Fitting a nanobody to a helical face of a transcriptional regulator

A surface that mixes oily side chains with acidic ones poses a chemical problem: a binder must cover the hydrophobic part without stranding the nearby charges away from water or a polar partner. The target here, a transcriptional regulator or possibly one domain of it, presents such a surface on a helical face.

The target sequence is: MPRSDSLICGVDRDVGMDEMLRRRLRAELLEVGFLNQCCLDLMESMEAEFSLTDDQRECIEQLSRFLQEGIGKLTSLSERVAAGDIVVLC

The starting nanobody is: QWQLVESGGGLVQAGGSLRLSCTASGFSLINRLIGWYRQTAGNEREWVAFIDKRERTEYADSVKGRFTISRDNAKNTVYLQMNSLKPEDTAVYYCAARSLFEGLPQHWGQGTPVTVSS

Computed backbone of the complex, before any changes:
């Protein structure tokens, strides 16, 4: 298997190939979203279970906001991919 | 030492059901994202379902409503209940587990074959 599955770019693609690429992209977006959610859960546990300094707490809160925004964008992209609004190009 | 073992595959008629299991030994599934994937001959592995630590789930459109992923952390096991099986569900099914803490590669099982006859 090619190291990068994006090697499909430069080959004529039919409807079946486009559907397969769409499903793969959706799965990757969902996986990253789920991984980010696991990080967010961990950071919430740290705030609940450790005596953090004010600086440490602010750092964790900033990271949590970045992850929440990222998860939101990944969810939106995943829904658009599932709806056929976005296709894999290259 | 570290193993994922899939089981429960076999031959079933269309419309039938199977329950796949994925059991880890040598490591814990509790803090891992677990996925089921499947592969037909000549194709890449296709994602089927995910379950995370808080039991949030997601499914590929082709199986949604028919398949259910679940976990039993006490048994260090994840299940895939497959109902209303179709010939197109014929594949080798794999489970995989991923950890955020260790930076380790995704753990894969050896696979369990499922054949759905028409």
């Amino acid at each position: 298997m090619p190291r990068s599955d994006s090697l499909i770019c430069g080959v004529d693609r039919d409807v079946g190939m486009d559907e397969m690429l769409r499903r793969r992209l959706r799965a990757e977006l969902l996986e990253v979203g789920f991984l980010n959610q696991c990080c967010l859960d961990l950071m919430e546990s740290m705030e609940a279970e450790f005596s953090l300094t004010d600086d440490q707490r602010e750092c964790i809160e900033q990271l949590s906001r970045f992850l929440q925004e990222g998860i939101g964008k990944l969810t939106s992209l995943s829904e658009r991919v599932a709806a056929g609004d976005i296709v894999v190009l290259c | 030492q570290w193993q994922l073992v899939e089981s429960g595959g076999g031959l079933v008629q269309a419309g039938g059901s199977l329950r796949l299991s994925c059991t880890a030994s040598g490591f814990s599934l509790i803090n891992r994202l677990i996925g089921w994937y499947r592969q037909t001959a000549g194709n890449e592995r296709e994602w089927v379902a995910f379950i995370d630590k808080r039991e949030r789930t997601e499914y590929a459109d082709s199986v949604k409503g028919r398949f259910t992923i679940s976990r039993d952390n006490a048994k260090n096991t994840v299940y895939l209940q497959m109902n209303s099986l179709k010939p197109e569900d014929t594949a080798v099914y794999y489970c995989a587990a991923r950890s955020l803490f260790e930076g380790l590669p995704q753990h894969w099982g050896q696979g369990t074959p499922v054949t759905v006859s028409s």

All structures are computed, and each change in binding reflects how a prediction model rates the variant's interface, with nothing measured. Numbering is sequential along each chain, and residues belong to the binder unless marked as the target's.

The hydrophobic stretch comprises target Leu30, Phe34, Leu35, Cys38, Cys39 and Leu42, bordered by the acidic target residues Glu31, Asp41 and Glu44. The nanobody meets it with its three binding loops, CDR1 to CDR3, and part of its framework. Each variant is made from the running best and compared with it.

Lys53Phe + Glu58Leu, both in CDR2, is predicted to be helpful. Lys53 has no stable partner, whereas Phe53 lies against target Asp41 and Leu42. Leu58 keeps the glutamate's contact with target Phe34 and adds target Leu30, while Trp47 and Asp52 also gain contacts. Trading charges for nonpolar groups plausibly suits this oily stretch, though neither mutation can be credited alone. Both enter the running best.

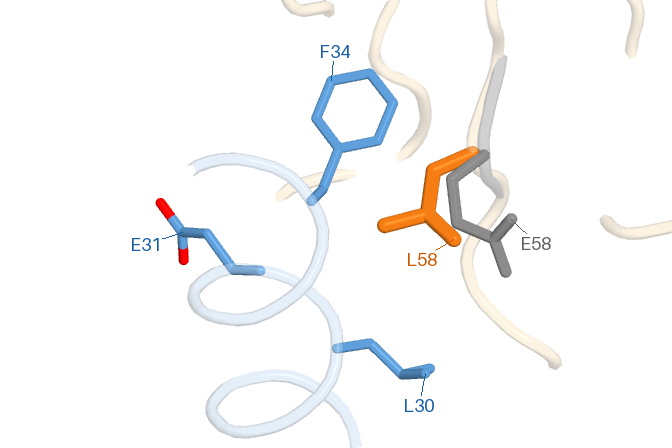
Glu58Leu with the old binder laid onto the new pose, showing the old side chain in gray, the new in orange, and target Leu30, Glu31 and Phe34 in blue. In every panel, a dashed line is a polar contact in that particular model; the text goes by what most predictions agree on, which may be fewer bonds.

With Leu33Ile + Gly103Ala, predicted affinity increases. In CDR1, Leu33 touches target Phe34, while the differently branched Ile33 touches target Cys38. Position 103 in CDR3 makes no lasting contact either way. The gain could come from a closer fit at 33 or a less flexible loop at 103, and both mutations are carried forward.

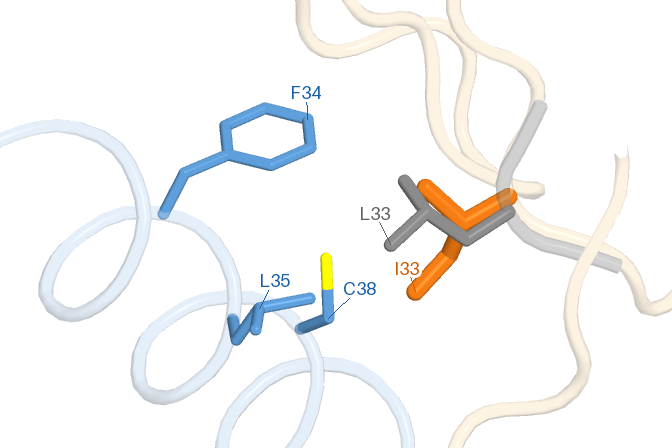
Leu33Ile beside target Phe34, Leu35 and Cys38.

Leu100Ile in CDR3 is predicted to be neutral. Leucine covers target Cys38, Cys39 and Leu42, and its isomer keeps all but target Cys39. That particular contact seems dispensable while a hydrophobic side chain still occupies the spot. The running best retains Leu100.

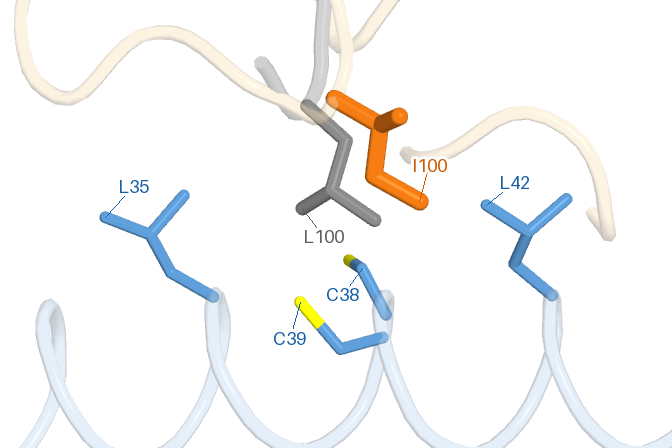
Leu100Ile with target Leu35, Cys38, Cys39 and Leu42.

For Arg54Ser in CDR2, the predicted effect is strongly negative. Arginine lies along target Asp41, forms a salt bridge with target Glu44 and hydrogen-bonds to target Ser45. Serine holds none of these, and neighbouring Phe53 loses target Asp41. In this loop, which carries the acidic Asp52, a positive charge may ease the approach to the target's acids. Arg54 stays.

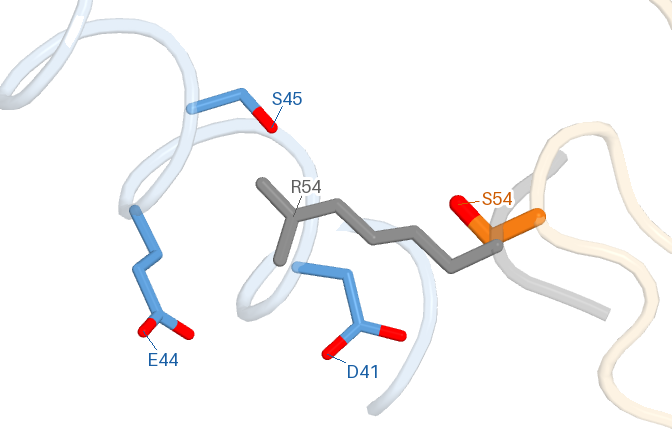
Arg54Ser near target Asp41, Glu44 and Ser45.

Arg54Thr is predicted to be very harmful. Threonine only grazes target Asp41, with no link to target Glu44 or Ser45. Its extra methyl group relative to serine offers no rescue, suggesting that a short hydroxyl side chain is a poor substitute in this setting. The variant is dropped.

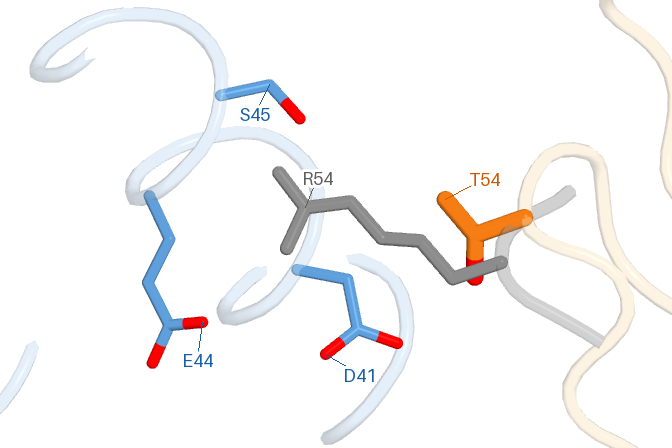
Arg54Thr near target Asp41, Glu44 and Ser45.

Asp52Leu + Arg54Thr sharply decreases predicted affinity. In the running best, Asp52 of CDR2 rests against target Phe34 and Cys38, close to the like charge of target Asp41. Leucine would remove that repulsion, but the variant cannot be placed reliably on the target, so its contacts are unknown. Since Arg54Thr is already damaging alone, the result shows only that leucine fails to compensate.

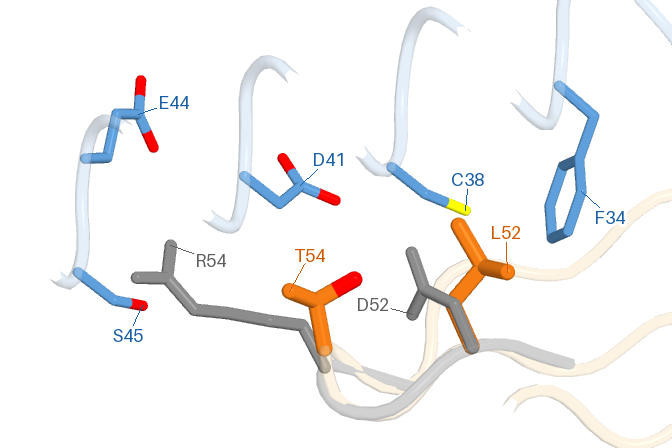
Asp52Leu + Arg54Thr laid onto the earlier design's pose, with target Phe34, Cys38, Asp41, Glu44 and Ser45.

Phe50Asn, at the start of CDR2, is predicted to be highly deleterious. The phenylalanine ring sits against target Glu31 and Phe34, and with asparagine no trustworthy binding arrangement emerges. A small polar amide probably cannot replace the broad nonpolar face that meets the target's own ring. Phe50 is kept.

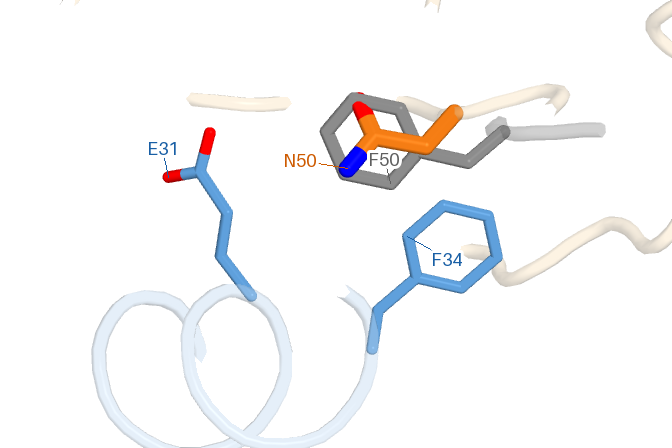
Phe50Asn beside target Glu31 and Phe34.

Leu29Ile + Arg54Lys is predicted to be harmless. Position 29 in CDR1 has no regular contact before or after. Lys54 stays against target Asp41 but lacks arginine's bonds to target Glu44 and Ser45, and Leu100 slips off target Cys39. Those specific bonds therefore look optional, and a long, positive side chain may suffice here. With no gain, the running best is unchanged.

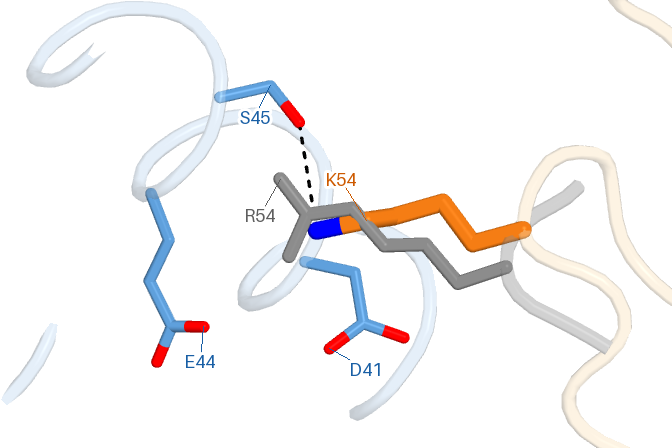
Arg54Lys with target Asp41, Glu44 and Ser45.

Arg56His + Arg98Tyr has a negative predicted effect and is set aside. Arg56 in CDR2 stretches across target Phe34 and Gln37 to form a salt bridge with target Asp41; histidine offers only a hydrogen bond to that acid. In CDR3, Tyr98 preserves the contact with target Leu35. The binder's framework Glu44 also loses its salt bridge to target Arg24. Reduced reach and positive charge are plausible causes, but the mutations cannot be judged separately.

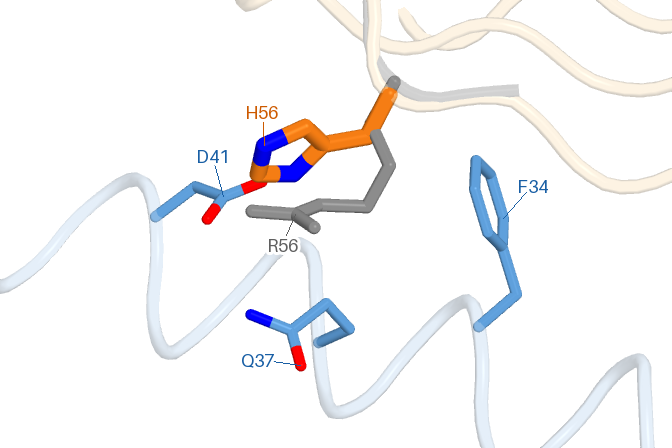
Arg56His with target Phe34, Gln37 and Asp41.

With Ile33Arg + Ile51Leu, predicted affinity decreases. Arg33 keeps target Cys38 and adds target Phe34, while Arg98 loses target Leu35. Position 51 in CDR2 just brushes target Phe34 with either side chain. An added contact need not be favourable, and placing a charge against a hydrophobic patch may cost more than it returns. Neither mutation is kept.

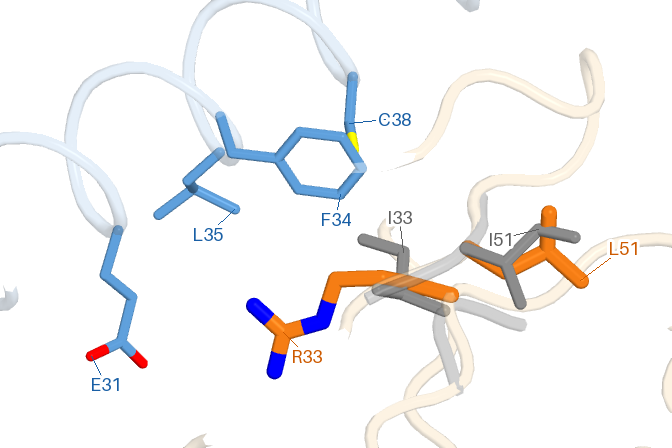
Ile33Arg + Ile51Leu with target Glu31, Phe34, Leu35 and Cys38.

Arg56Thr + Arg98Gln is predicted to be very harmful. Thr56 hydrogen-bonds to target Asp41 but gives up the salt bridge and the contacts with target Phe34 and Gln37, and Gln98 scarcely reaches target Leu35. The nanobody shifts, costing Trp47, Asp52 and Leu100 some hydrophobic contact. One or both arginines may help set its orientation, and both remain.

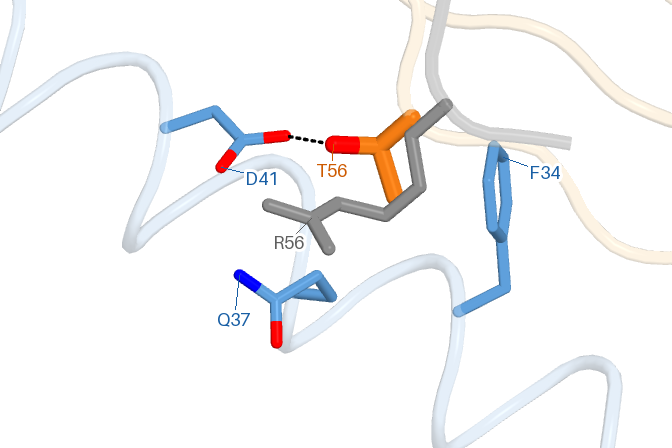
Arg56Thr with target Phe34, Gln37 and Asp41.

For Ile33Phe + Phe53Tyr, the predicted effect is strongly negative. Ile33 ordinarily meets target Cys38, and Phe53 meets target Asp41 and Leu42, but the variant's placement is too uncertain to read new contacts. Both mutations add bulk, so crowding is possible, though unproven. The variant is discarded.

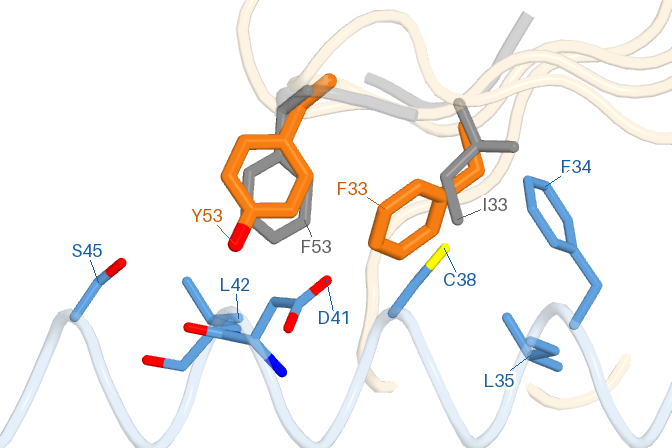
Ile33Phe + Phe53Tyr with target Phe34, Leu35, Cys38, Asp41, Leu42 and Ser45.

Asp52Asn is predicted to be beneficial. Asparagine has nearly the shape of aspartate and preserves the contacts with target Phe34 and Cys38. Its amide, however, is uncharged and can donate a hydrogen bond, which it now makes to target Asp41. The likely explanation is that a repulsion becomes an attraction without disturbing the fit. This lone mutation earns the credit and joins the running best.

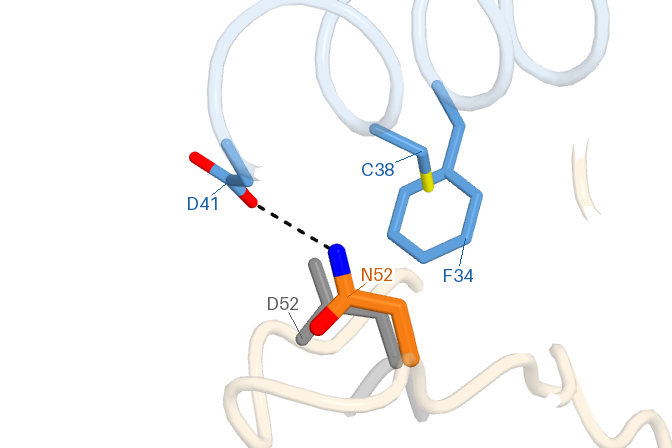
Asp52Asn beside target Phe34, Cys38 and Asp41.

Leu100Trp leaves predicted affinity about the same. Tryptophan keeps target Leu42 but lets go of target Cys38 and Cys39. Together with the isoleucine result, this suggests that the position accepts hydrophobic side chains of quite different shapes. Leucine stays in the running best.

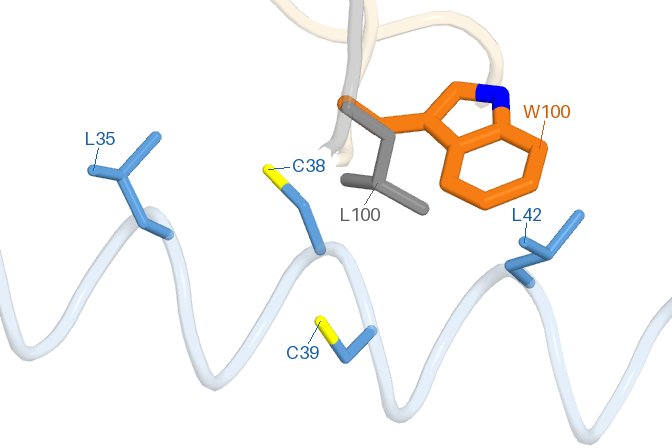
Leu100Trp with target Leu35, Cys38, Cys39 and Leu42.

Asn52Trp + Leu100Tyr is predicted to be highly deleterious and is not kept. No dependable complex is modelled, so new contacts cannot explain the loss. Position 100 has just tolerated a large ring, which casts suspicion on tryptophan in the space that Asn52 occupies by target Phe34, Cys38 and Asp41. A contribution from tyrosine cannot be excluded.

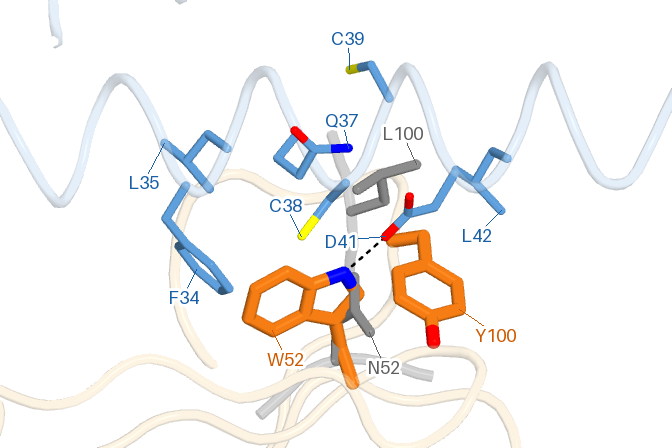
Asn52Trp + Leu100Tyr with target Phe34, Leu35, Gln37, Cys38, Cys39, Asp41 and Leu42.

Asn52Arg causes a large decrease in predicted affinity. A positive charge near target Asp41 might seem attractive, yet arginine forms no salt bridge there and retains only target Cys38. Phe53 also comes away from target Asp41 and Leu42. The long side chain appears to disrupt the loop's fit, so the compact Asn52 remains.

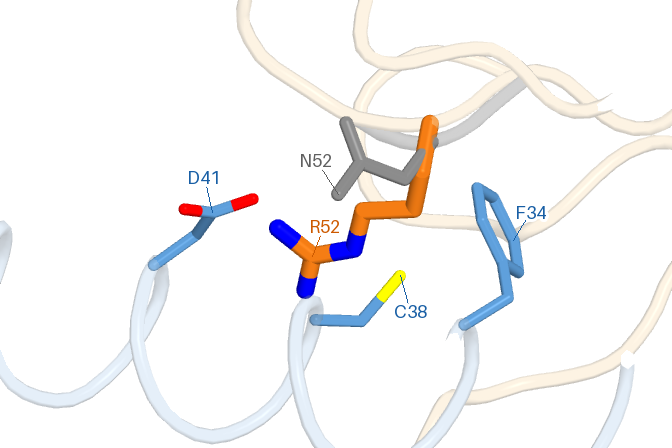
Asn52Arg beside target Phe34, Cys38 and Asp41.

Arg54Ala + Pro105Val is predicted to be neutral. Alanine still touches target Asp41 but loses the hydrogen bond to its backbone and the links to target Glu44 and Ser45. Phe53 gains target Cys38, while position 105 in CDR3 has no persistent contact either way. The contrast with serine and threonine is instructive: with Asn52 replacing an acid, a positive charge at 54 may matter less. Alanine's own properties or Val105 could also be responsible. The running best stands.

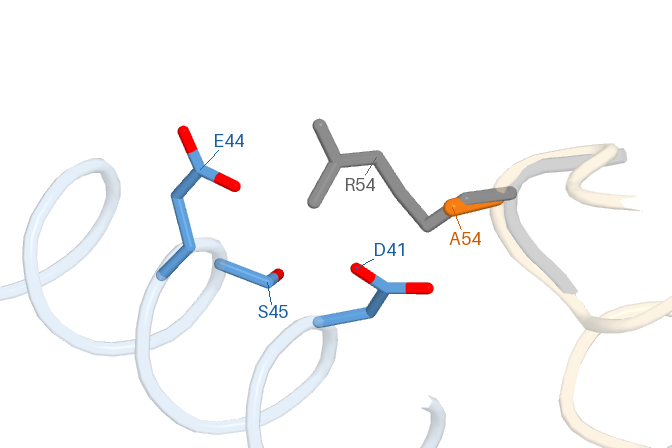
Arg54Ala near target Asp41, Glu44 and Ser45.

Arg56Ile + Phe101Val is predicted to be harmful. Ile56 only skims target Phe34 and Asp41, with no salt bridge, and Val101 in CDR3 hardly reaches target Leu42, which phenylalanine covers. Arg98 also loses target Leu35 and the salt bridge to target Glu31 that it has in the running best. Shorter side chains seem to loosen the interface, and neither is adopted.

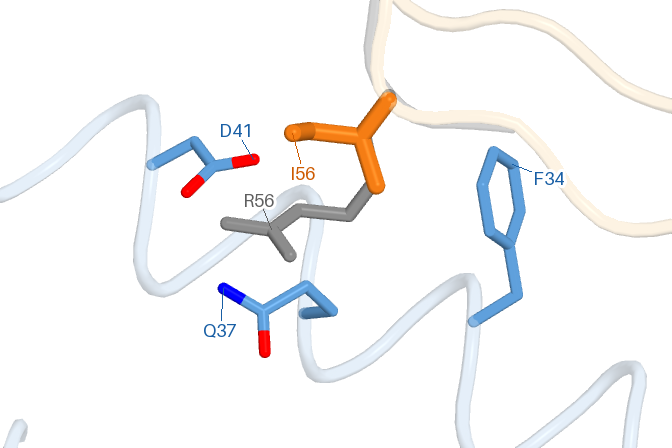
Arg56Ile with target Phe34, Gln37 and Asp41.

With Arg56Gln + Arg98Val, predicted affinity decreases steeply. Gln56 makes only glancing contact with target Phe34 and Asp41, as does Val98 with target Leu35, and the salt bridges to target Asp41 and Glu31 disappear. Phe53 loses target Asp41, and Leu100 trades target Cys38 for target Leu35. Framework Lys64 no longer sits near the like charge of target Arg26, but any relief is apparently outweighed. Both arginines are retained.

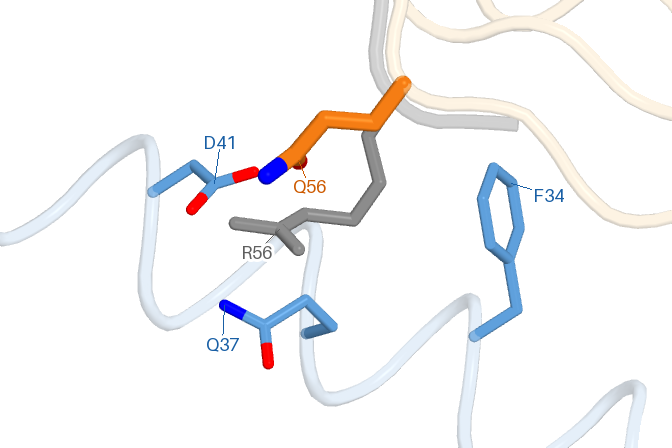
Arg56Gln with target Phe34, Gln37 and Asp41.

The best design overall carries Leu33Ile + Asp52Asn + Lys53Phe + Glu58Leu + Gly103Ala. Its predicted binding is far better than that of the starting nanobody, although confidence in the modelled interface is only moderate.

Its sequence is: QWQLVESGGGLVQAGGSLRLSCTASGFSLINRIIGWYRQTAGNEREWVAFINFRERTLYADSVKGRFTISRDNAKNTVYLQMNSLKPEDTAVYYCAARSLFEALPQHWGQGTPVTVSS

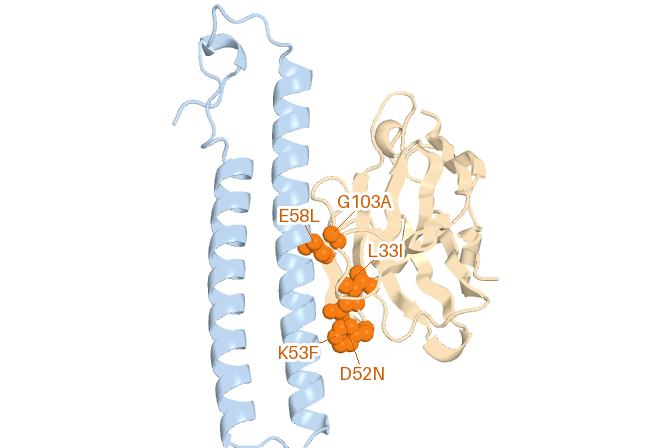
The whole final complex, with the target in pale blue, the binder in pale orange and the side chains that differ from the start as orange spheres.

The predictions favor a binder that covers the target's hydrophobic stretch with nonpolar side chains. Trp47, Phe50 and Leu58 together cover the region of target Leu30 and Phe34, while Ile33, Phe53, Leu100 and Phe101 cover that of target Cys38 and Leu42. Among these, the ring at 50 has the most direct support, and position 100 tolerates several hydrophobic shapes.

Along the acidic border, they favor a small, neutral hydrogen-bond donor at 52, facing target Asp41. They also favor arginines at 56 and 98, which lie across hydrophobic residues and pair with target Asp41 and Glu31, although neither is tested alone. Position 54 accepts arginine, and in paired mutations lysine or, alongside Asn52, alanine. The choices to avoid, by these predictions, are an acid or a bulky residue at 52, a small polar residue at 50, serine or threonine at 54 (at least alongside Asp52), and the loss of both Arg56 and Arg98. Larger residues at 33 also look risky, though they appear only together with other mutations.